Researcher: The target is Biogenesis AIM24, from Actinomycetes: MTVDAAPDRSDPLVVPNSQHHVGLSIRGQLTVLFSDGETLDCADVKGLSAVRSAQDFTTLPDGRPQIAVTRLMTHFHSNETGLLIQQNPARPNLGILTGLQQGGAEALLPADVVFEQYLIISLRGRLYLNLDPLLMEAKAITTFPPVGTTFLSRTPTTFYDVTELEGGLHATEPGSAKPRLALASTSVCGSHVTHEIDVPTD

The starting minibinder is: GIEVDFVMEFLDYYTVTQLILLLLEVETRDDLKRLVRAAYKKEKNRKALKGVRDKYRKKKEPKSQEVAEVIEEVFEENQ

Computed backbone of the complex, before any changes:
């Protein structure tokens, strides 16, 4: 197994599992929808993330291959609005890559990808987190890591004030807390690999 | 770049892999050193920092070399 090899489509372990940051020179955008009806457009979102694939894939009943992927981190900011976003490390941050054609490892690309993201937002002196995942999707990608690919949010995602949640960052249910904002129309694109990282596995 | 103060607020929650990725994207040497010092205070991070230093001192990229140098400086401060 090589860390810098091109994808070896004959080996099910080889959707490239060299973990790469996708440097996000994002002209990305999102809209914050506050519970009081205010909206805040963040057109200058920039940041970084990194992804990795599992070693083994499975085969769906229709014959298409599917492999777990992981988004190891998400760090975004908007200087104009003061919005900061990072991954919520107390929750899993997983995804699924599904090949579009029947086959084994050779059919893992092109693929559709969905990432389930749990985030922490800092905005206007308060911290927020989502309890249902933000689903970020890309269709028919031809490479992994997905350089040059735009991910789009599937649906708006609601966020809760961390101080109103029993359990804080570890909360999985709202209890009596109410949503305070939502993220809508999130669009981010990773333009290039900033670094190649071989992380010791232990 | 990375907002180091925001990152350090949640440092205990980051995995080693996430920490390594953050080190590579911090813009200034001063912020990098702040982050490495904070990470060093946690025992779980010290083995990983040593591994990054040893691996990255061998790389050609100036950022990787800077990361390795800053890690070495922090280790020396604590001997």
């Amino acid at each position: 197994m090589t860390v810098d090899a091109a994808p070896d489509r004959s080996d099910p372990l080889v959707v490239p599992n060299s973990q790469h940051h996708v440097g996000l020179s994002i002209r990305g955008q999102l809209t914050v929808l506050f519970s009081d009806g205010e909206t805040l457009d963040c057109a200058d979102v920039k940041g970084l993330s990194a992804v990795r694939s599992a070693q083994d894939f499975t085969t769906l009943p229709d014959g298409r291959p599917q492999i777990a992927v992981t988004r190891l981190m998400t760090h975004f900011h908007s200087n104009e609005t003061g919005l900061l976003i990072q991954q919520n490390p107390a929750r899993p941050n997983l995804g699924i890559l599904t090949g579009l054609q029947q086959g084994g490892a050779e059919a893992l690309l092109p693929a559709d990808v969905v990432f389930e993201q749990y985030l922490i937002i800092s905005l206007r002196g308060r911290l927020y987190l989502n309890l249902d995942p933000l689903l970020m999707e890309a269709k028919a990608i031809t490479t992994f890591p997905p350089v040059g690919t735009t991910f789009l949010s599937r649906t708006p995602t609601t966020f809760y004030d961390v101080t109103e949640l029993e359990g804080g960052l570890h909360a999985t249910e709202p209890g009596s807390a109410k949503p305070r904002l939502a993220l809508a129309s999130t669009s981010v694109c990773g333009s290039h690999v900033t670094h190649e990282i071989d992380v010791p596995t232990d | 770049g990375i907002e180091v103060d925001f990152v350090m607020e949640f440092l205990d929650y980051y995995t080693v892999t996430q920490l390594i990725l953050l080190l590579l994207e911090v813009e200034t040497r001063d912020d990098l050193k702040r982050l490495v010092r904070a990470a060093y205070k946690k025992e779980k991070n010290r083995k990983a920092l040593k591994g990054v230093r040893d691996k990255y001192r061998k790389k050609k990229e100036p950022k990787s070399q800077e990361v390795a140098e800053v890690i070495e400086e922090v280790f020396e401060e604590n001997q």

Modeller: All structures and outcomes here are computed predictions, not experimental measurements.

Researcher: Would swapping the starting design for the T17K, L24T variant improve predicted binding?

Modeller: No, it is a setback. Both mutations sit in binder helix 2, one adding charge and the other shrinking a hydrophobic side chain. Neither design docks reliably, so contacts cannot explain the loss.

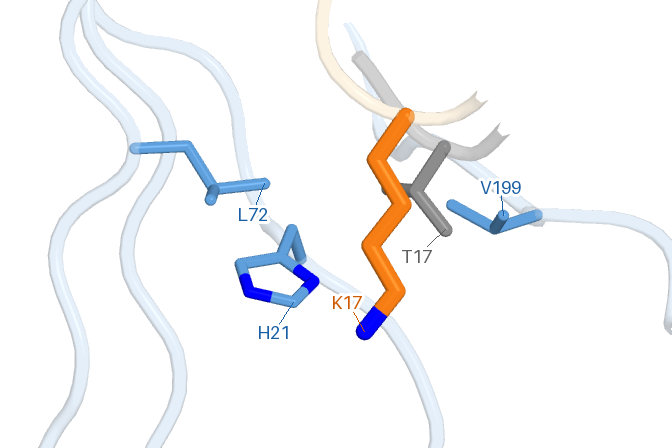
T17K is shown with the old side chain gray, the new one orange, and target His21, Leu72 and Val199 blue. Dashes in these pictures mark polar contacts in a single prediction; the description keeps to bonds found in a majority of the models.

Researcher: Is I2L tolerated without loss of predicted affinity?

Modeller: Yes, with little change, so the start remains the incumbent. The variant can be placed on the target, but Leu2, in the binder's opening loop, makes no consistent contact.

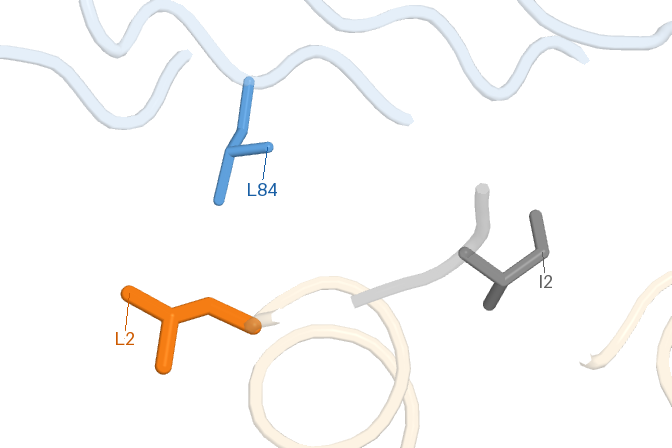
I2L is shown near target Leu84, with the old binder laid onto the new pose.

Researcher: Tell me plainly whether F10Y with K63R helps or harms modelled binding.

Modeller: Neither, really. Binder helix 1 keeps an aromatic ring and helix 5 a positive charge, and the placement on the target stays uncertain.

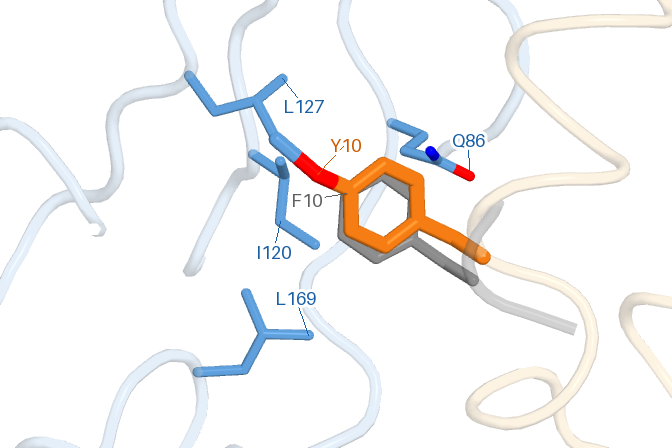
F10Y is shown with target Gln86, Ile120, Leu127 and Leu169.

Researcher: Would the Y13H, L22R variant improve on the incumbent?

Modeller: No, it is a lateral change in the predictions. Binder helices 1 and 2 become more polar, with no dependable binding position before or after.

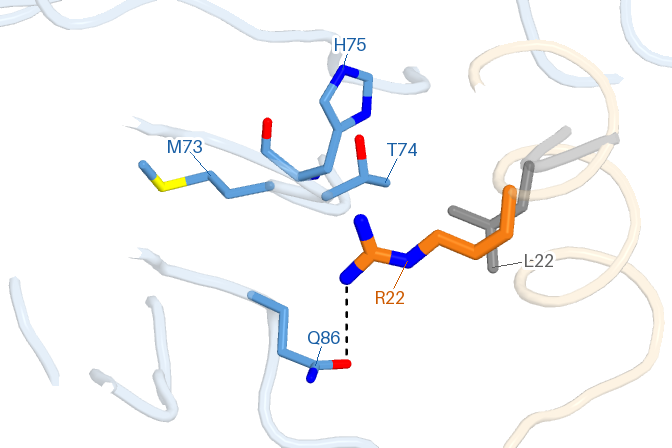
L22R is shown with target Met73, Thr74, His75 and Gln86.

Researcher: Are I2H and T17M tolerated together?

Modeller: No, predicted affinity is lost. The binder's opening loop gains a polar ring and helix 2 loses a hydroxyl, but the docking is too uncertain to supply a reason.

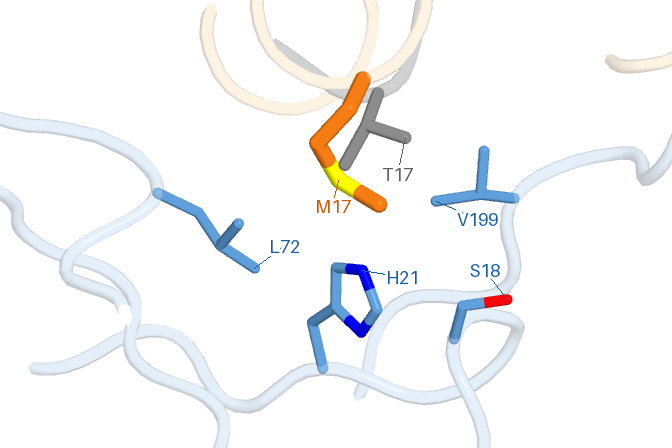
T17M is shown with target Ser18, His21, Leu72 and Val199.

Researcher: Does F10N with Y13P help or harm?

Modeller: It harms predicted binding. Binder helix 1 loses aromatic surface, and proline may disturb its backbone. That is an inference from chemistry, since neither design has trustworthy contacts.

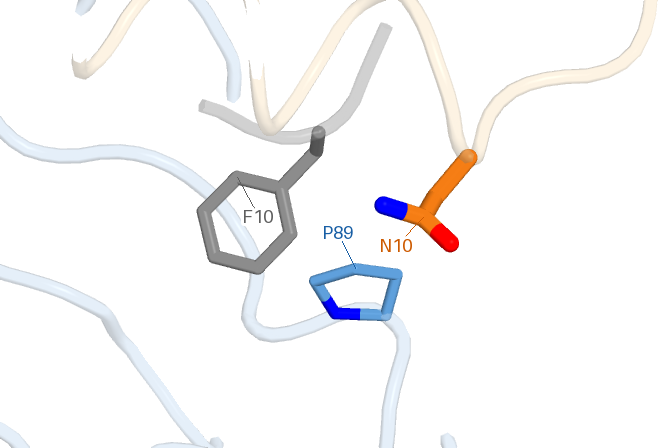
F10N is shown near target Pro89, with the old binder laid onto the new pose.

Researcher: Would switching to F6L with L24F be an improvement?

Modeller: No, the prediction is about level, and the start stays the incumbent. These positions in binder helices 1 and 2 remain hydrophobic, and the binder still finds no clear seat.

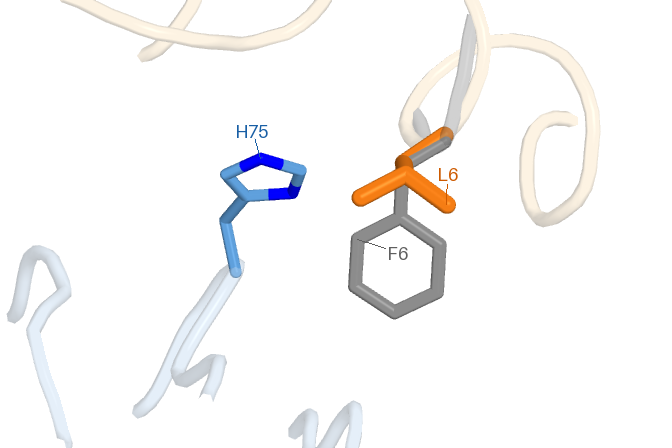
F6L is shown near target His75, with the old binder laid onto the new pose.

Researcher: Is E9M tolerated without loss of predicted affinity?

Modeller: Yes, and predicted affinity even improves greatly, making this the incumbent. The binder now docks in a defined way, with Met9 in helix 1 resting against target Leu127. A flexible, nonpolar side chain plausibly suits that leucine better than glutamate, whose charge is costly to bury. As the only mutation, E9M earns the credit.

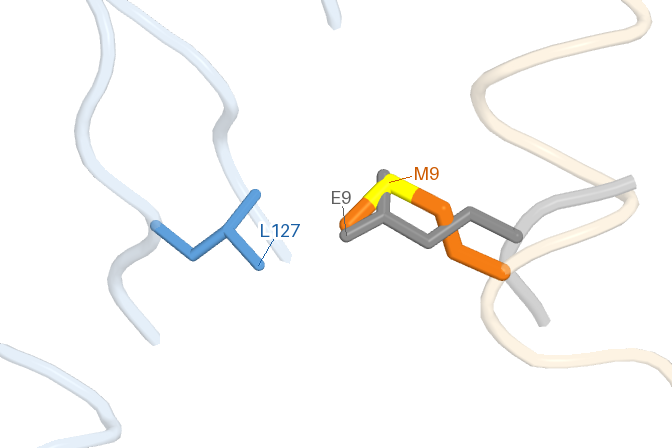
E9M is shown with target Leu127.

Researcher: Tell me plainly whether F6L with L24Q helps or harms.

Modeller: It harms predicted binding severely. In the incumbent, binder Phe6 lies against target Leu84, Ile85, Gln86, Ile120 and Ser122, with a backbone hydrogen bond to Gln86, while binder Leu24 meets target Ile197. The variant loses its defined placement. Leucine may underfill the ring's site, and glutamine may suit isoleucine poorly, but the effects cannot be separated. The earlier step containing F6L perhaps had little interface to lose.

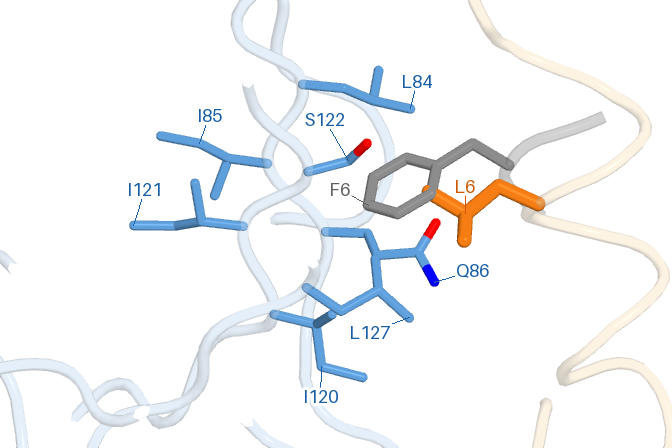
F6L is shown with target Leu84, Ile85, Gln86, Ile120 and Ser122.

Researcher: Would swapping the incumbent for the G51K, S64A variant improve predicted binding?

Modeller: Yes, it is an improvement, and both mutations carry forward. In binder helix 4, Gly51 only grazes target Pro200, whereas Lys51 lies against it and hydrogen bonds to the backbone of target Asp202. Binder position 64, in helix 5, has no lasting contact either way. Elsewhere, binder Ile20 gains target Val199 and binder Glu25 gains target His195, while binder Leu21 loses target Ile197. Lysine's reach is a plausible cause, though alanine could also stabilize its helix.

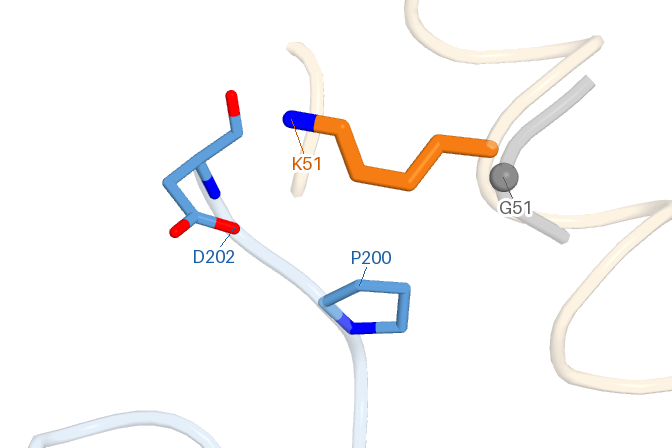
G51K is shown with target Pro200 and Asp202.

Researcher: Is I2V with T17V tolerated?

Modeller: No, predicted affinity falls. Shortening binder Ile2 keeps target His75 but loses Leu48. Binder Val17 keeps threonine's contacts with target His21 and Val199 but loses Thr201. Either the shorter reach or the missing hydroxyl could be responsible.

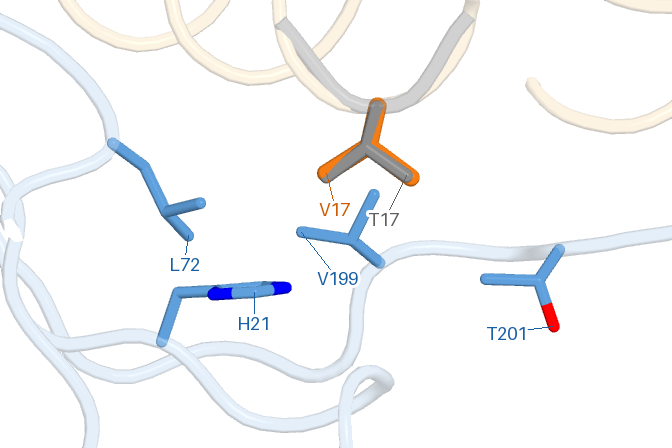
T17V is shown with target His21, Leu72, Val199 and Thr201.

Researcher: Does L22I with A64W help or harm modelled binding?

Modeller: Neither, really, so the incumbent stays. Binder position 22 meets target Met73 and His75 with either isomer. Binder Trp64 brushes target His195 and Glu196, where alanine has no regular partner, and binder Leu21 loses target Ala50. The large ring seems to add little useful surface.

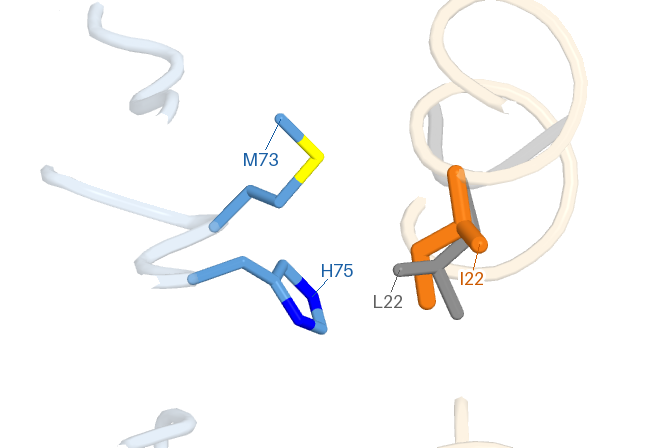
L22I is shown with target Met73 and His75.

Researcher: Would the E3N, I20A variant improve on the incumbent?

Modeller: Yes, predicted binding improves, and it becomes the incumbent. In the binder's opening loop, Asn3 keeps glutamate's contact with target Leu84 and adds a backbone hydrogen bond to target His75. In helix 2, binder Ala20 retains target Val199 and adds Pro200. Binder Val16 also gains target Pro200, and binder Lys55 gains target Asp198 and Val199, although binder Ile2 loses target Leu48. The smaller alanine may let the target's tail settle closer, but neither mutation is tested alone.

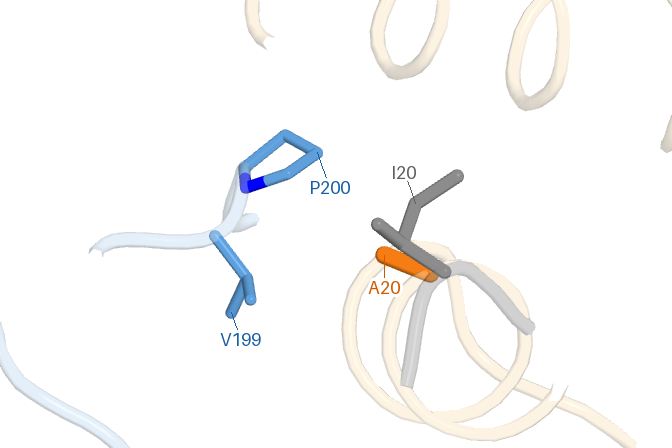
I20A is shown with target Val199 and Pro200.

Researcher: Is Y56F tolerated without loss of predicted affinity?

Modeller: Yes, it is essentially unchanged, and the incumbent keeps tyrosine. Either ring in binder helix 4 sits against target Ile197 and Val199, suggesting that the hydroxyl contributes little.

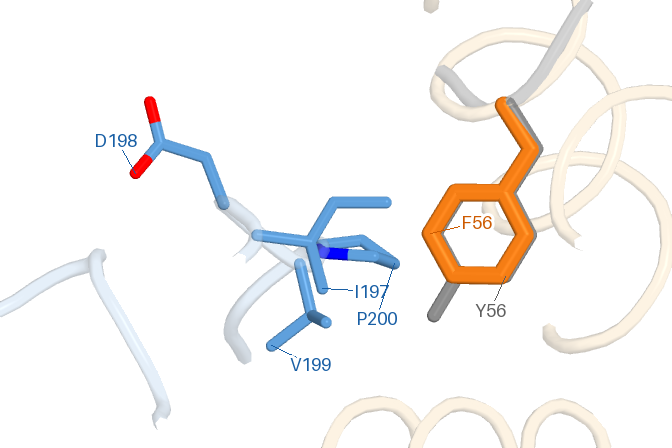
Y56F is shown with target Ile197, Asp198, Val199 and Pro200.

Researcher: Tell me plainly whether I2E with L21F helps or harms.

Modeller: It does great harm to predicted binding. Binder Glu2 gives up isoleucine's contact with target His75 and merely skims Leu84. In helix 2, binder Leu21 fits among target His21, Ala50, Leu72 and Val199; phenylalanine trades the latter pair for target Gly23 and Ser49. Binder Leu22 and Glu25 lose target Met73, and binder Lys55 loses target Val199, though some new contacts form elsewhere. The ring may push helix 2 out of position, and the new charge may also cost something.

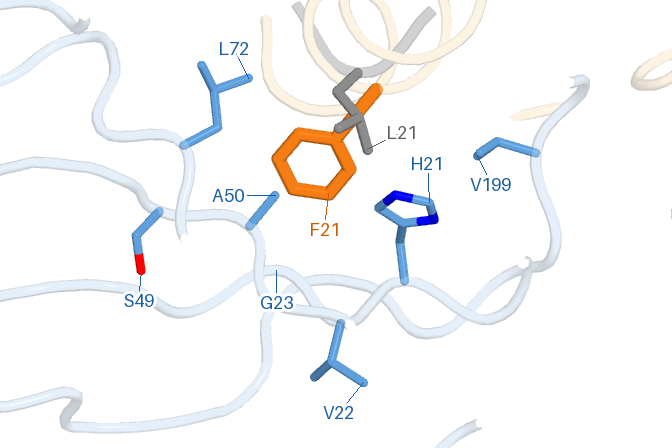
L21F is shown with target His21, Gly23, Ser49, Ala50, Leu72 and Val199.

Researcher: Would switching to N3W with F10Y improve predicted binding?

Modeller: No, it is a large setback. Binder Trp3 leans on target His75 but lacks asparagine's backbone hydrogen bond to it and contact with target Leu84. Binder Tyr10 keeps target Ile120 and Leu169 but loses Gln86. Binder Ile2 moves from target His75 to Leu84, and binder Phe6 gains target Leu127. Tryptophan's bulk may rearrange the loop, or the hydroxyl may fit poorly. The earlier neutral step with F10Y lacks a defined interface, so it cannot decide this.

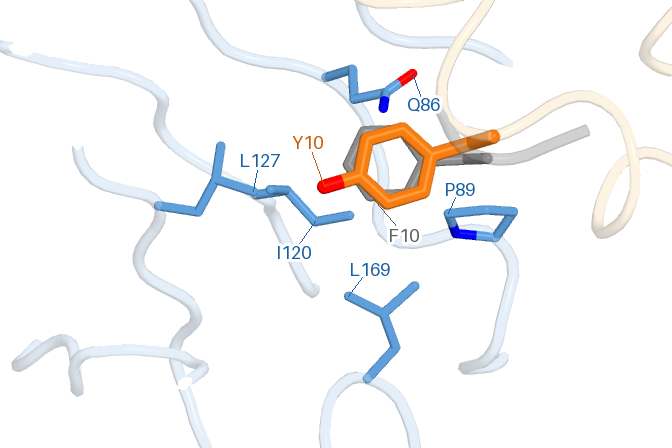
F10Y is shown with target Gln86, Pro89, Ile120, Leu127 and Leu169.

Researcher: Are V7I and E25A tolerated together?

Modeller: Yes, with predicted affinity about the same, so neither carries forward. In helix 1, binder Ile7 rests on target His75, which valine scarcely reaches. In helix 2, binder Ala25 keeps target Met73 but loses Leu48 and glutamate's hydrogen bonds to target Thr194 and His195. Binder Gly1 gains a backbone hydrogen bond to target His77, and binder Leu21 gains target Met73. Gains may offset losses, or glutamate's bonds may be worth little.

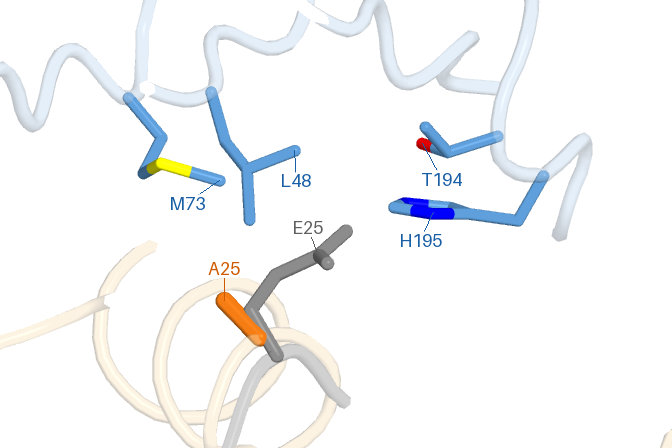
E25A is shown with target Leu48, Met73, Thr194 and His195.

Researcher: Which design ranks best overall?

Modeller: The one carrying E3N, E9M, I20A, G51K and S64A, which has a confidently modelled interface and is predicted to bind far better than the start: GINVDFVMMFLDYYTVTQLALLLLEVETRDDLKRLVRAAYKKEKNRKALKKVRDKYRKKKEPKAQEVAEVIEEVFEENQ

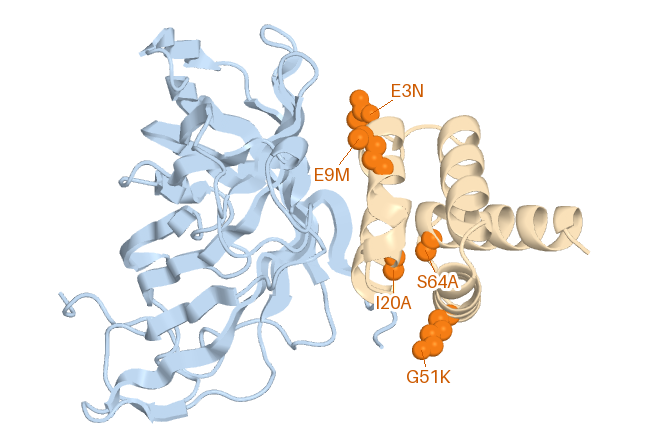
The final complex is shown with the target pale blue, the binder pale orange, and side chains that differ from the start as orange spheres.

Researcher: What does this target want from a binder?

Modeller: The predictions favor a hydrophobic face on binder helix 1. The clearest evidence is for methionine over glutamate at position 9, against target Leu127. Binder Phe6 and Phe10 cover the strands around target Gln86 and Ile120, while binder Tyr13 and Tyr14 reach target Pro89.

On binder helix 2, they favor Thr17, which hydrogen bonds to the backbone of target Pro200, a small residue at 20, and leucines at 21 and 24. The target's tail, from Ile197 to Asp202, also meets binder Lys51, Lys55 and an aromatic ring at 56, and binder Lys59 forms a salt bridge with target Asp198. Beside target His75, the favored binder loop has Ile2 and Asn3.

They disfavor variants with added bulk at binder positions 3 and 10, a charge at 2 with a ring at 21, a smaller residue at 6 with a polar one at 24, or a replacement for Thr17. All those losses come from paired mutations, so each warns against a combination more firmly than against either member.